Mutating a minibinder against a phage tail assembly protein

The starting design is a 74-residue minibinder that lays two helices against its target, a phage tail assembly protein from Bacillaceae. All structures and binding changes here are computed by a model, and none is measured.

Target sequence: MIEVKLTKPIEIDGKKIEVIKLDLEGLTGADILEVERELRANRTQFNILSQETQLAIAARASGIIADELQKLHWSDFLDVTAQVQLFLLGMESEEQETSEKQQ

Starting design: SEKRARRRILRKKLAPIKKELQRELRSLEEALEEVEDPDSEEGRYIRDQIEYTRSSIEAIEHNERLFKIMDAND

Here is the predicted structure of the unmutated complex.
């Protein structure tokens, strides 16, 4: 569970949210397929480098819909998408880094 | 700060990815020049790959600009 502490808390449905909790390891193939469908509906492609994909993944991992996450202060929004991106690239980087060391 | 360190790690990971994508883009552009009809199935496939590759490069460049702003605010 990754936690992103907000510098500017937001209010969702009358609740003050001070921390975004991202259960990225708990995501399933069904979650990824739903992300792909949402992106296609918005005429964008699934791309782990894009913020739209990272936002959609964050929404699935947090249980907070993407529209509500967009209410975050821009710096908190970017911290959330950065955490998602680092998680996705961290798995890829670990494999690449291991190969380089074994040379 | 912890957030600044995270962005630094991301920049280090993204930089070589961007260079690889730029190299791939040049290769795709060369391949498209060799296609007789860019509107053929082969030409459309190559153009789609170019668009996807350019979008990926733009996404990284967008992140780099925003990380610079975020670093200044931390």
């Amino acid at each position: 569970m990754i936690e992103v502490k907000l510098t500017k808390p937001i209010e969702i449905d009358g609740k003050k949210i001070e921390v975004i909790k991202l259960d990225l390891e708990g995501l399933t193939g069904a979650d990824i397929l739903e992300v792909e469908r949402e992106l296609r509906a918005n005429r964008t492609q699934f791309n782990i480098l894009s913020q739209e994909t990272q936002l959609a993944i964050a929404a699935r991992a947090s249980g907070i819909i993407a529209d509500e996450l967009q209410k975050l202060h821009w710096s908190d929004f970017l911290d959330v998408t950065a955490q998602v991106q680092l998680f996705l690239l961290g798995m890829e980087s670990e494999e690449q880094e291991t190969s380089e060391k074994q040379q | 700060s912890e957030k600044r360190a995270r962005r630094r790690i991301l920049r280090k990971k993204l930089a070589p990815i961007k260079k690889e994508l730029q190299r791939e883009l040049r290769s795709l552009e060369e391949a498209l020049e060799e296609v007789e009809d860019p509107d053929s199935e082969e030409g459309r496939y190559i153009r789609d790959q170019i668009e996807y590759t350019r979008s990926s490069i733009e996404a990284i460049e967008h992140n780099e600009r925003l990380f610079k702003i975020m670093d200044a605010n931390d």

On the binder's first helix, Lys3 and Arg7 form salt bridges with target Asp79. Binder Arg6, Leu10, Lys13 and Leu14 follow the same target helix, covering Ala82, Gln83, Gln85, Leu86 and Leu89.

The second helix meets a target loop, where binder Tyr52 rests on Gln45, Ser56 hydrogen-bonds to Asn47, and Ala59 and Ile60 lie against Leu49. Binder His62 and Asn63 hydrogen-bond to target Gln51 and Gln85, while binder Leu66, Ile69, Met70 and Asn73 cover the target's Trp74 and Leu78. Each trial mutates the parent, meaning the best binder so far.

Trial 1. How does L66V change binding to the target? Result: It leaves predicted binding as is. Valine is shorter than leucine but still reaches target Leu78, so either hydrophobic side chain seems adequate. The parent keeps Leu66.

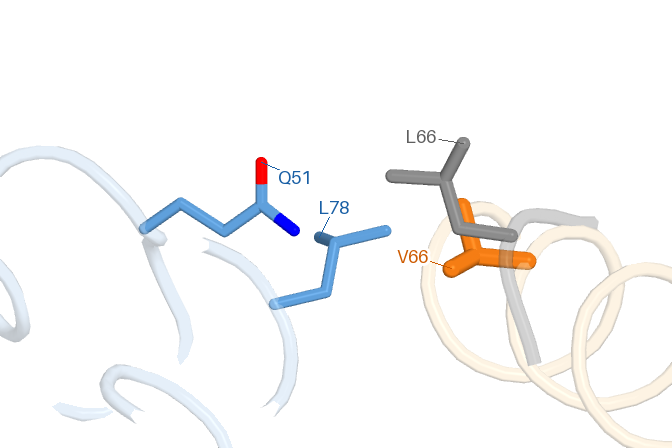
L66V beside target Gln51 and Leu78, with the old side chain in gray, the new one in orange and target residues in blue. Throughout, dashed lines are the polar contacts of just the one model drawn; the text counts only contacts that most of the models share.

Trial 2. Should we prioritize A59M when choosing which binders to make? Result: No particular reason; predicted binding is unchanged. Alanine touches only target Leu49, whereas methionine also reaches Asn47 and Ser50. Binder Asn63 loses its hydrogen bond to target Gln85, which may offset the added packing. Ala59 stays.

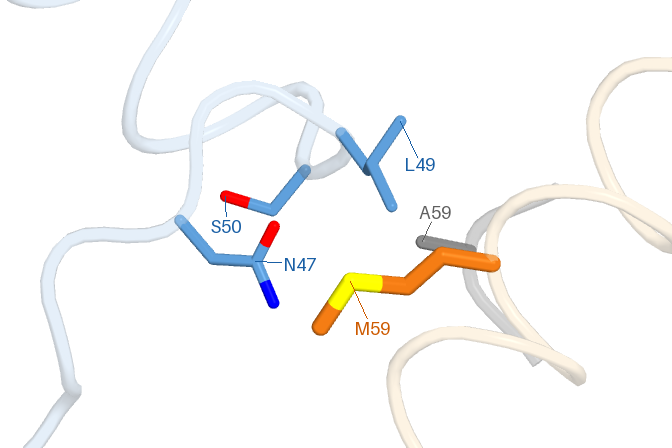
A59M next to target Asn47, Leu49 and Ser50.

Trial 3. Would I60H make the binder better? Result: Probably not; it looks worse in the model. Isoleucine gives target Leu49 a hydrophobic partner, a role that polar histidine may fill poorly. The mutant cannot be placed reliably on the target, so that explanation is tentative. Ile60 stays.

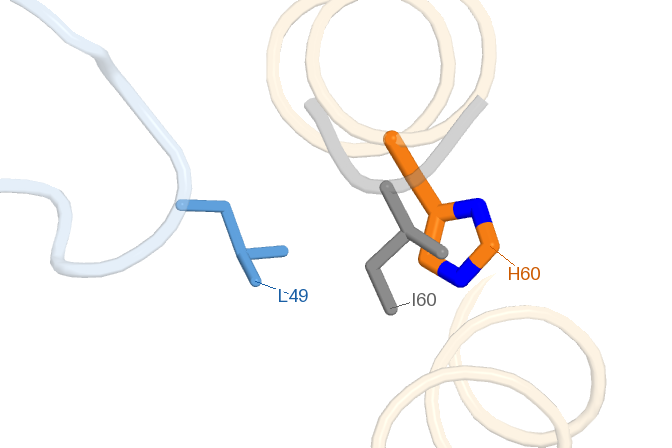
I60H beside target Leu49.

Trial 4. How does the R8E variant fare compared with the parent? Result: It is predicted to fare about equally. Neither arginine nor glutamate keeps a steady hold on the target from this first-helix position, which probably explains why the charge can be reversed. The mutation is not adopted.

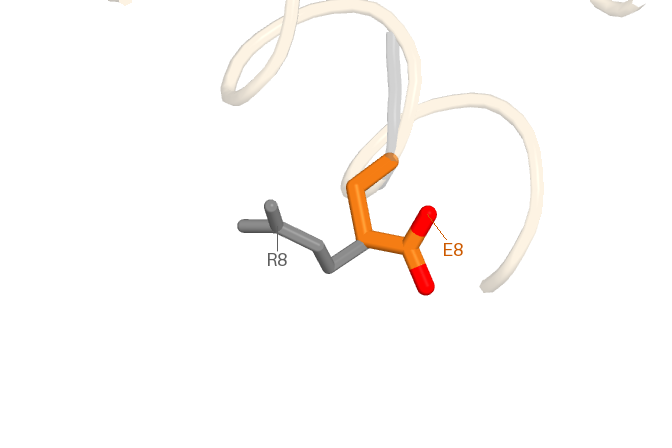
R8E, with no target residue near enough to be drawn.

Trial 5. What does Y52V/F67W do to binding? Result: Computed binding stays about the same. Valine only grazes target Gln45, on which tyrosine rests, and binder residue 67 hardly reaches target Gln85 with either ring. The lost packing seems to cost little, though the two effects cannot be separated. The parent stands.

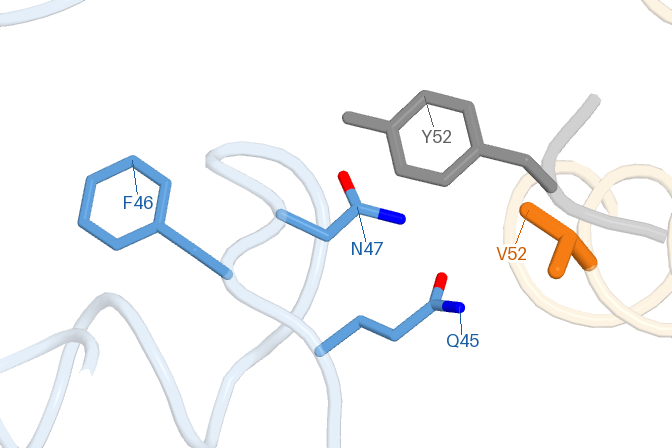
Y52V near target Gln45, Phe46 and Asn47.

Trial 6. Does R6T deserve priority? Result: Yes; predicted binding rises. Arginine lies against target Gln83 and Leu86, whereas threonine forms a hydrogen bond with Gln83. A short hydroxyl-bearing side chain may suit that amide, with less flexibility to lose on binding than arginine has. R6T joins the parent.

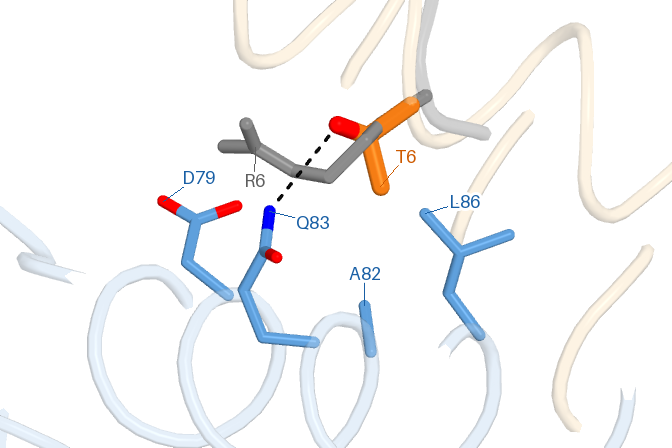
R6T among target Asp79, Ala82, Gln83 and Leu86.

Trial 7. Would L14H/M70A improve the binder? Result: Probably, yes; the predicted gain is large. His14 trades leucine's packing against target Gln85 and Leu89 for a hydrogen bond to Gln85. Met70 touches target Trp74, Ser75 and Leu78, while alanine touches only Trp74. Elsewhere, binder Ile17 reaches target Leu89, binder Phe67 reaches target Leu78, and binder Tyr52 hydrogen-bonds to the backbone of target Phe46, although binder Lys13 leaves target Leu86. The helices may be settling into a better fit, but neither mutation can be credited alone. Both are carried forward.

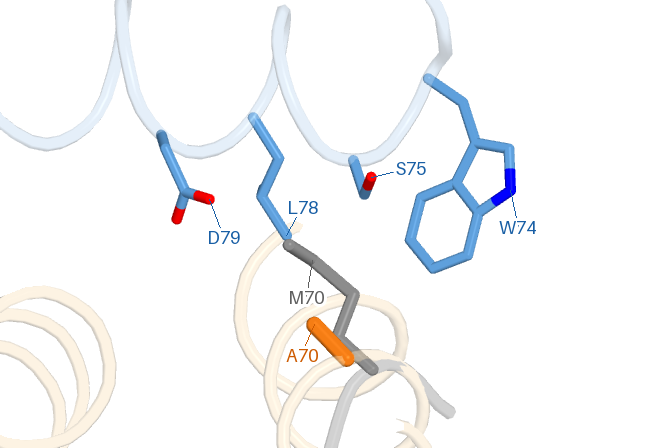
M70A beside target Trp74, Ser75, Leu78 and Asp79.

Trial 8. How does K3R compare with the parent? Result: It fares about equally in the model. Arginine gives up lysine's hydrogen bond to the backbone of target Lys5 but preserves the packing and salt bridge with target Asp79. Positive charge appears to matter more than that bond. Lys3 stays.

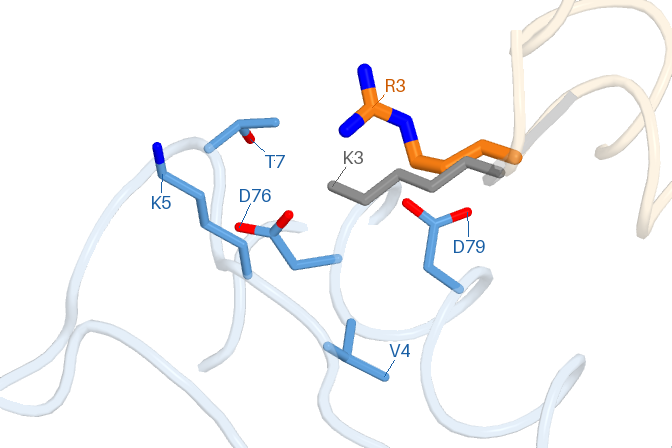
K3R near target Lys5, Asp76 and Asp79.

Trial 9. How does Y52F affect binding? Result: It leaves modelled binding as is. Removing the hydroxyl removes the hydrogen bond to the backbone of target Phe46, while the ring still lies on target Gln45 and Asn47. That bond seems dispensable, but with nothing gained, the parent keeps Tyr52.

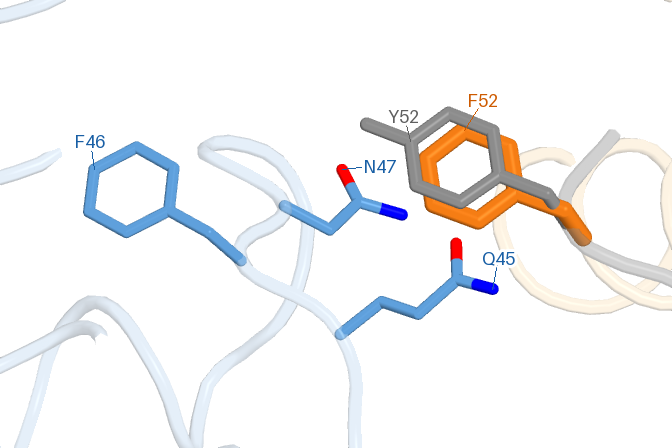
Y52F beside target Gln45, Phe46 and Asn47.

Trial 10. Should K3Y be among the first binders we make? Result: No, deprioritize it; predicted binding falls. Tyrosine touches target Val4 and Asp79 and retains the backbone hydrogen bond to target Lys5, but a neutral ring cannot form the salt bridge with Asp79. Together with K3R, this points to charge as the useful feature. Lys3 remains.

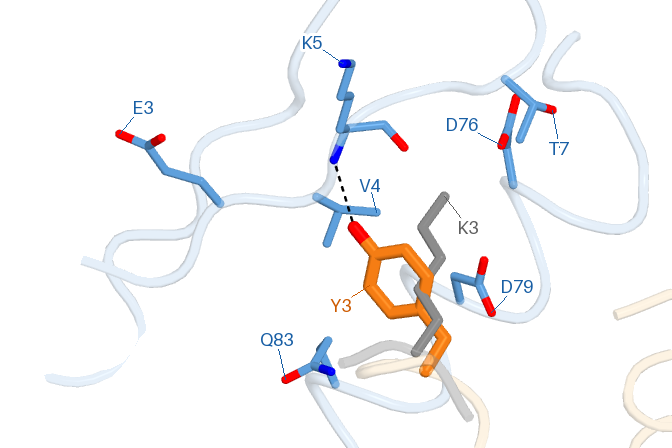
K3Y among target Val4, Lys5, Asp76 and Asp79.

Trial 11. Would R7M make a better binder? Result: Probably not; it is predicted to be far worse. Methionine touches target Leu78 but forfeits arginine's salt bridge with Asp79. Binder Asn63 also loses its hydrogen bond to target Gln85, and binder Phe67 its contact with target Ala82. The charge pair may therefore help position both helices. Arg7 stays.

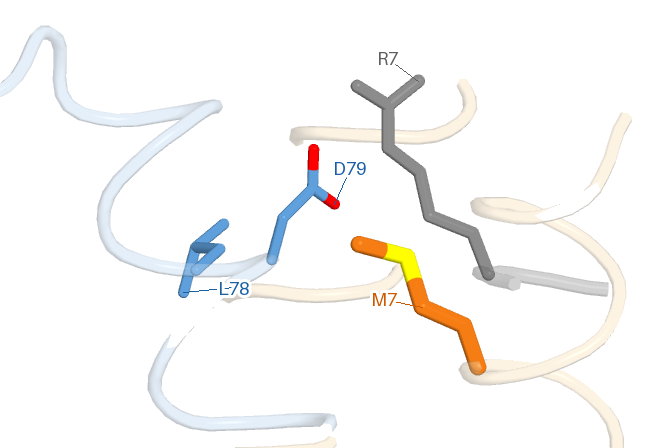
R7M next to target Leu78 and Asp79.

Trial 12. How does Y52H fare against the target? Result: About as well as the parent, by prediction. Histidine keeps the contact with target Asn47 and hydrogen-bonds to Gln45 in place of the Phe46 backbone. This target loop seems to accept several kinds of partner. The parent is unchanged.

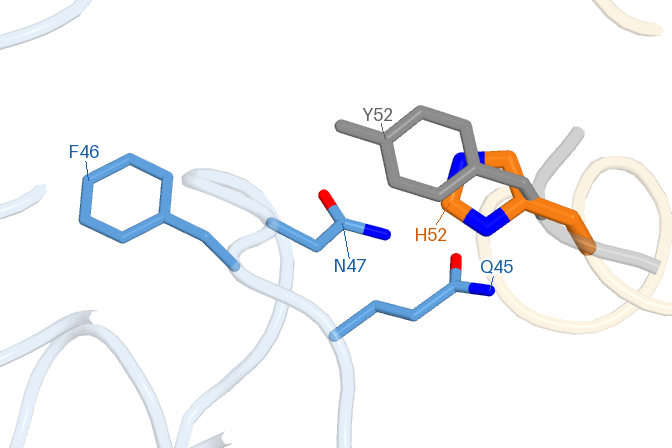
Y52H alongside target Gln45, Phe46 and Asn47.

Trial 13. What happens to binding with K12E? Result: It is expected to stay much the same. Neither side chain makes a lasting target contact from this first-helix site, and binder Ile17 slips off target Leu89 at no evident cost. As with R8E, charge reversal outside the contact surface seems tolerated. Lys12 stays.

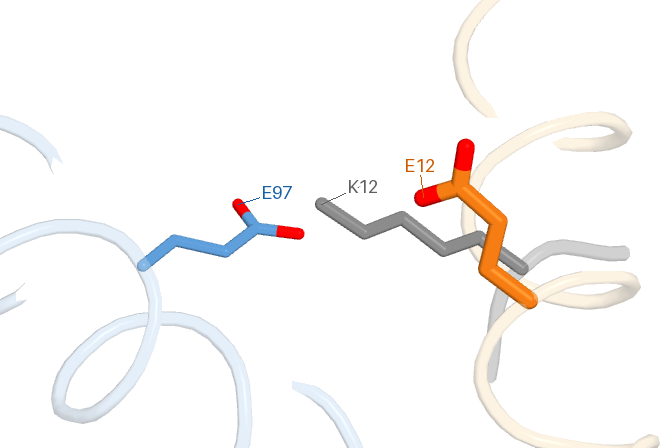
K12E with target Glu97.

Trial 14. Is H14Q worth prioritizing? Result: No; computed binding falls. Glutamine hydrogen-bonds to target Gln85 just as histidine does. Binder Thr6 loses touch with target Leu86, but that also happens harmlessly with Y52F and Y52H, so the contacts do not explain the drop. Perhaps histidine's more rigid ring matters. His14 stays.

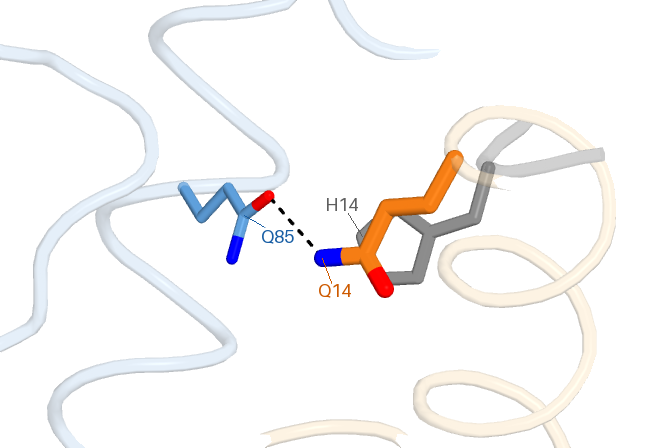
H14Q beside target Gln85.

Trial 15. Would Y52F/I60L improve on the parent? Result: Probably not; predicted binding looks unchanged. Phenylalanine again lacks the bond to the backbone of target Phe46, and leucine takes over isoleucine's contact with target Leu49. Set beside I60H, this suggests that binder position 60 needs hydrophobic character more than a particular branching. Neither mutation is kept.

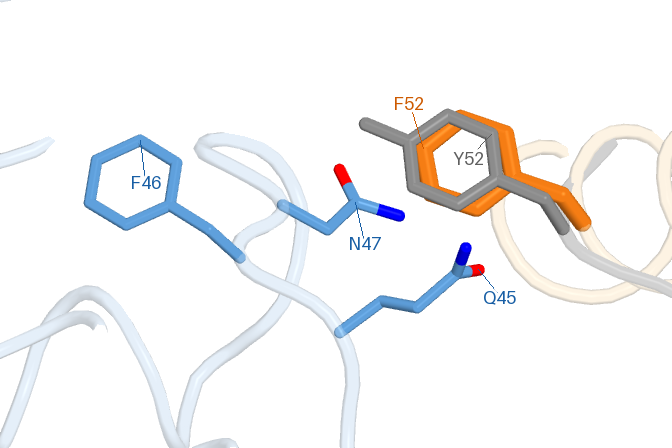
Y52F, from Y52F/I60L, near target Gln45, Phe46 and Asn47.

Trial 16. How does A59N fare compared with the parent? Result: It is predicted to fare better. In this parent, alanine only brushes target Leu49 and Ser50. Asparagine sits against both, and binder Lys13 regains target Leu86. A modest polar side chain may fill the space beside this partly polar loop. The longer methionine brings no gain in trial 2, though on a different parent. A59N is carried forward.

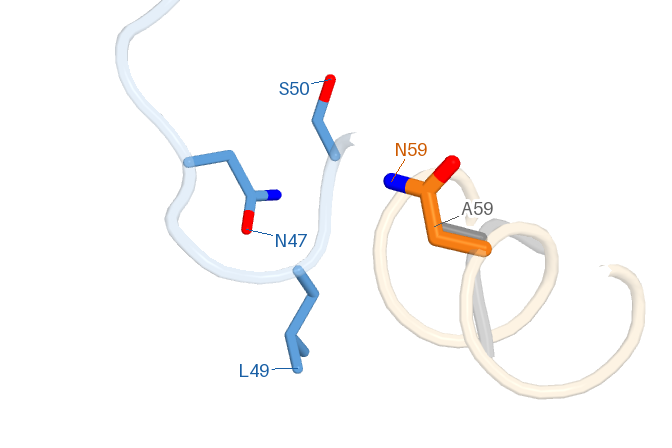
A59N next to target Asn47, Leu49 and Ser50.

Trial 17. How does Y52W/N63S change binding? Result: It erodes predicted binding. Tryptophan spreads over target Gln45, Phe46 and Asn47 without tyrosine's backbone hydrogen bond. Serine, shorter than asparagine, loses the bond to target Gln85 and scarcely reaches it or Leu49. The tolerance of binder position 52 casts suspicion on N63S, but A59M loses the same bond without net harm, and neither mutation is tested alone. The parent stands.

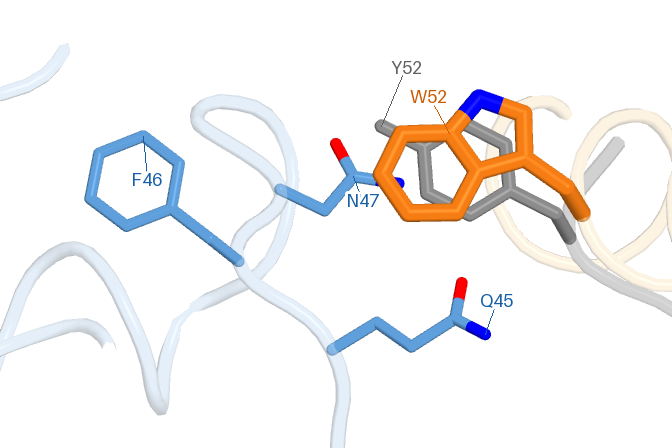
Y52W beside target Gln45, Phe46 and Asn47.

Trial 18. Should we give T6L/H14L priority? Result: No, deprioritize it; modelled binding falls. Binder Leu6 lies against target Ala82, Gln83 and Leu86, and binder Leu14 against target Gln85 and Leu89, but each gives up a hydrogen bond to a glutamine. Added hydrophobic contact apparently fails to replace those bonds, although each mutation's share is unknown. Neither is kept.

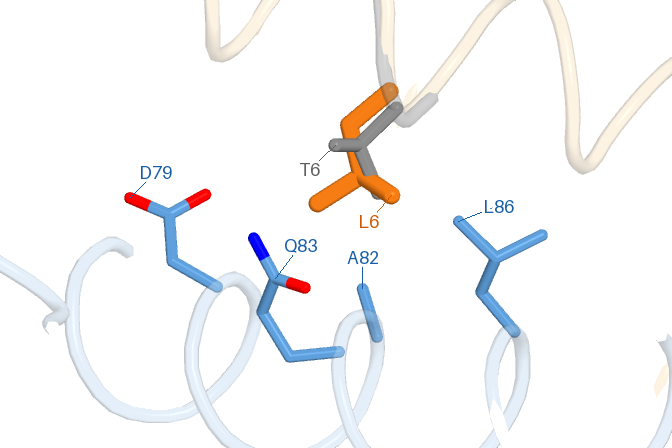
T6L among target Asp79, Ala82, Gln83 and Leu86.

The best design overall carries R6T/L14H/A59N/M70A. It is predicted to bind far better than the starting design, and its interface is modelled with confidence.

Final design: SEKRATRRILRKKHAPIKKELQRELRSLEEALEEVEDPDSEEGRYIRDQIEYTRSSIENIEHNERLFKIADAND

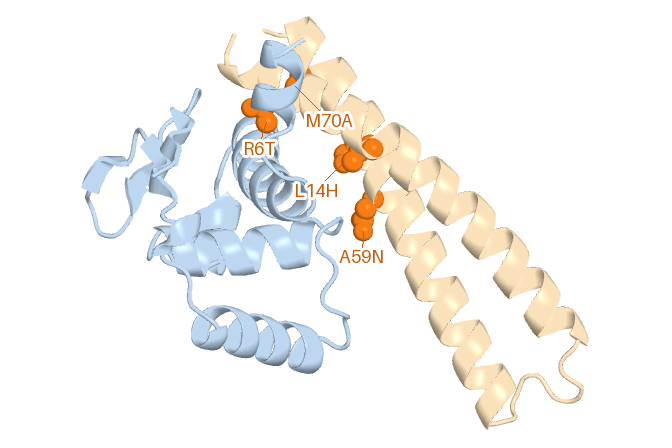
The final complex, with the target in pale blue, the binder in pale orange and side chains that differ from the start as orange spheres.

What, then, does this target want from a binder? On the first helix, the predictions favor positive charge facing target Asp79, from lysine or arginine at position 3 and especially from Arg7. They also favor polar partners for the target's glutamines, with binder Thr6 at Gln83 and binder His14 at Gln85. Around these, binder Ile9, Leu10 and Lys13 cover target Leu86, although no trial mutates them.

On the second helix, the predictions favor asparagine at 59 beside target Leu49 and Ser50, isoleucine or leucine at 60, and leucine or valine at 66 against target Leu78. Binder Ala70 suffices against target Trp74, though it enters only together with His14. Binder Ser56, His62 and Asn63 supply hydrogen bonds to target Asn47, Gln51 and Gln85, whose separate worth is untested. Binder positions 8 and 12 tolerate charge reversal, and 52 accepts tyrosine, phenylalanine or histidine.

The predictions argue against neutral residues at binder positions 3 and 7, histidine at 60, glutamine at 14, and the pairs Y52W/N63S and T6L/H14L. Across these models, touching more of the target is no assurance of a gain, particularly when the price is a salt bridge or a hydrogen bond to one of its glutamines.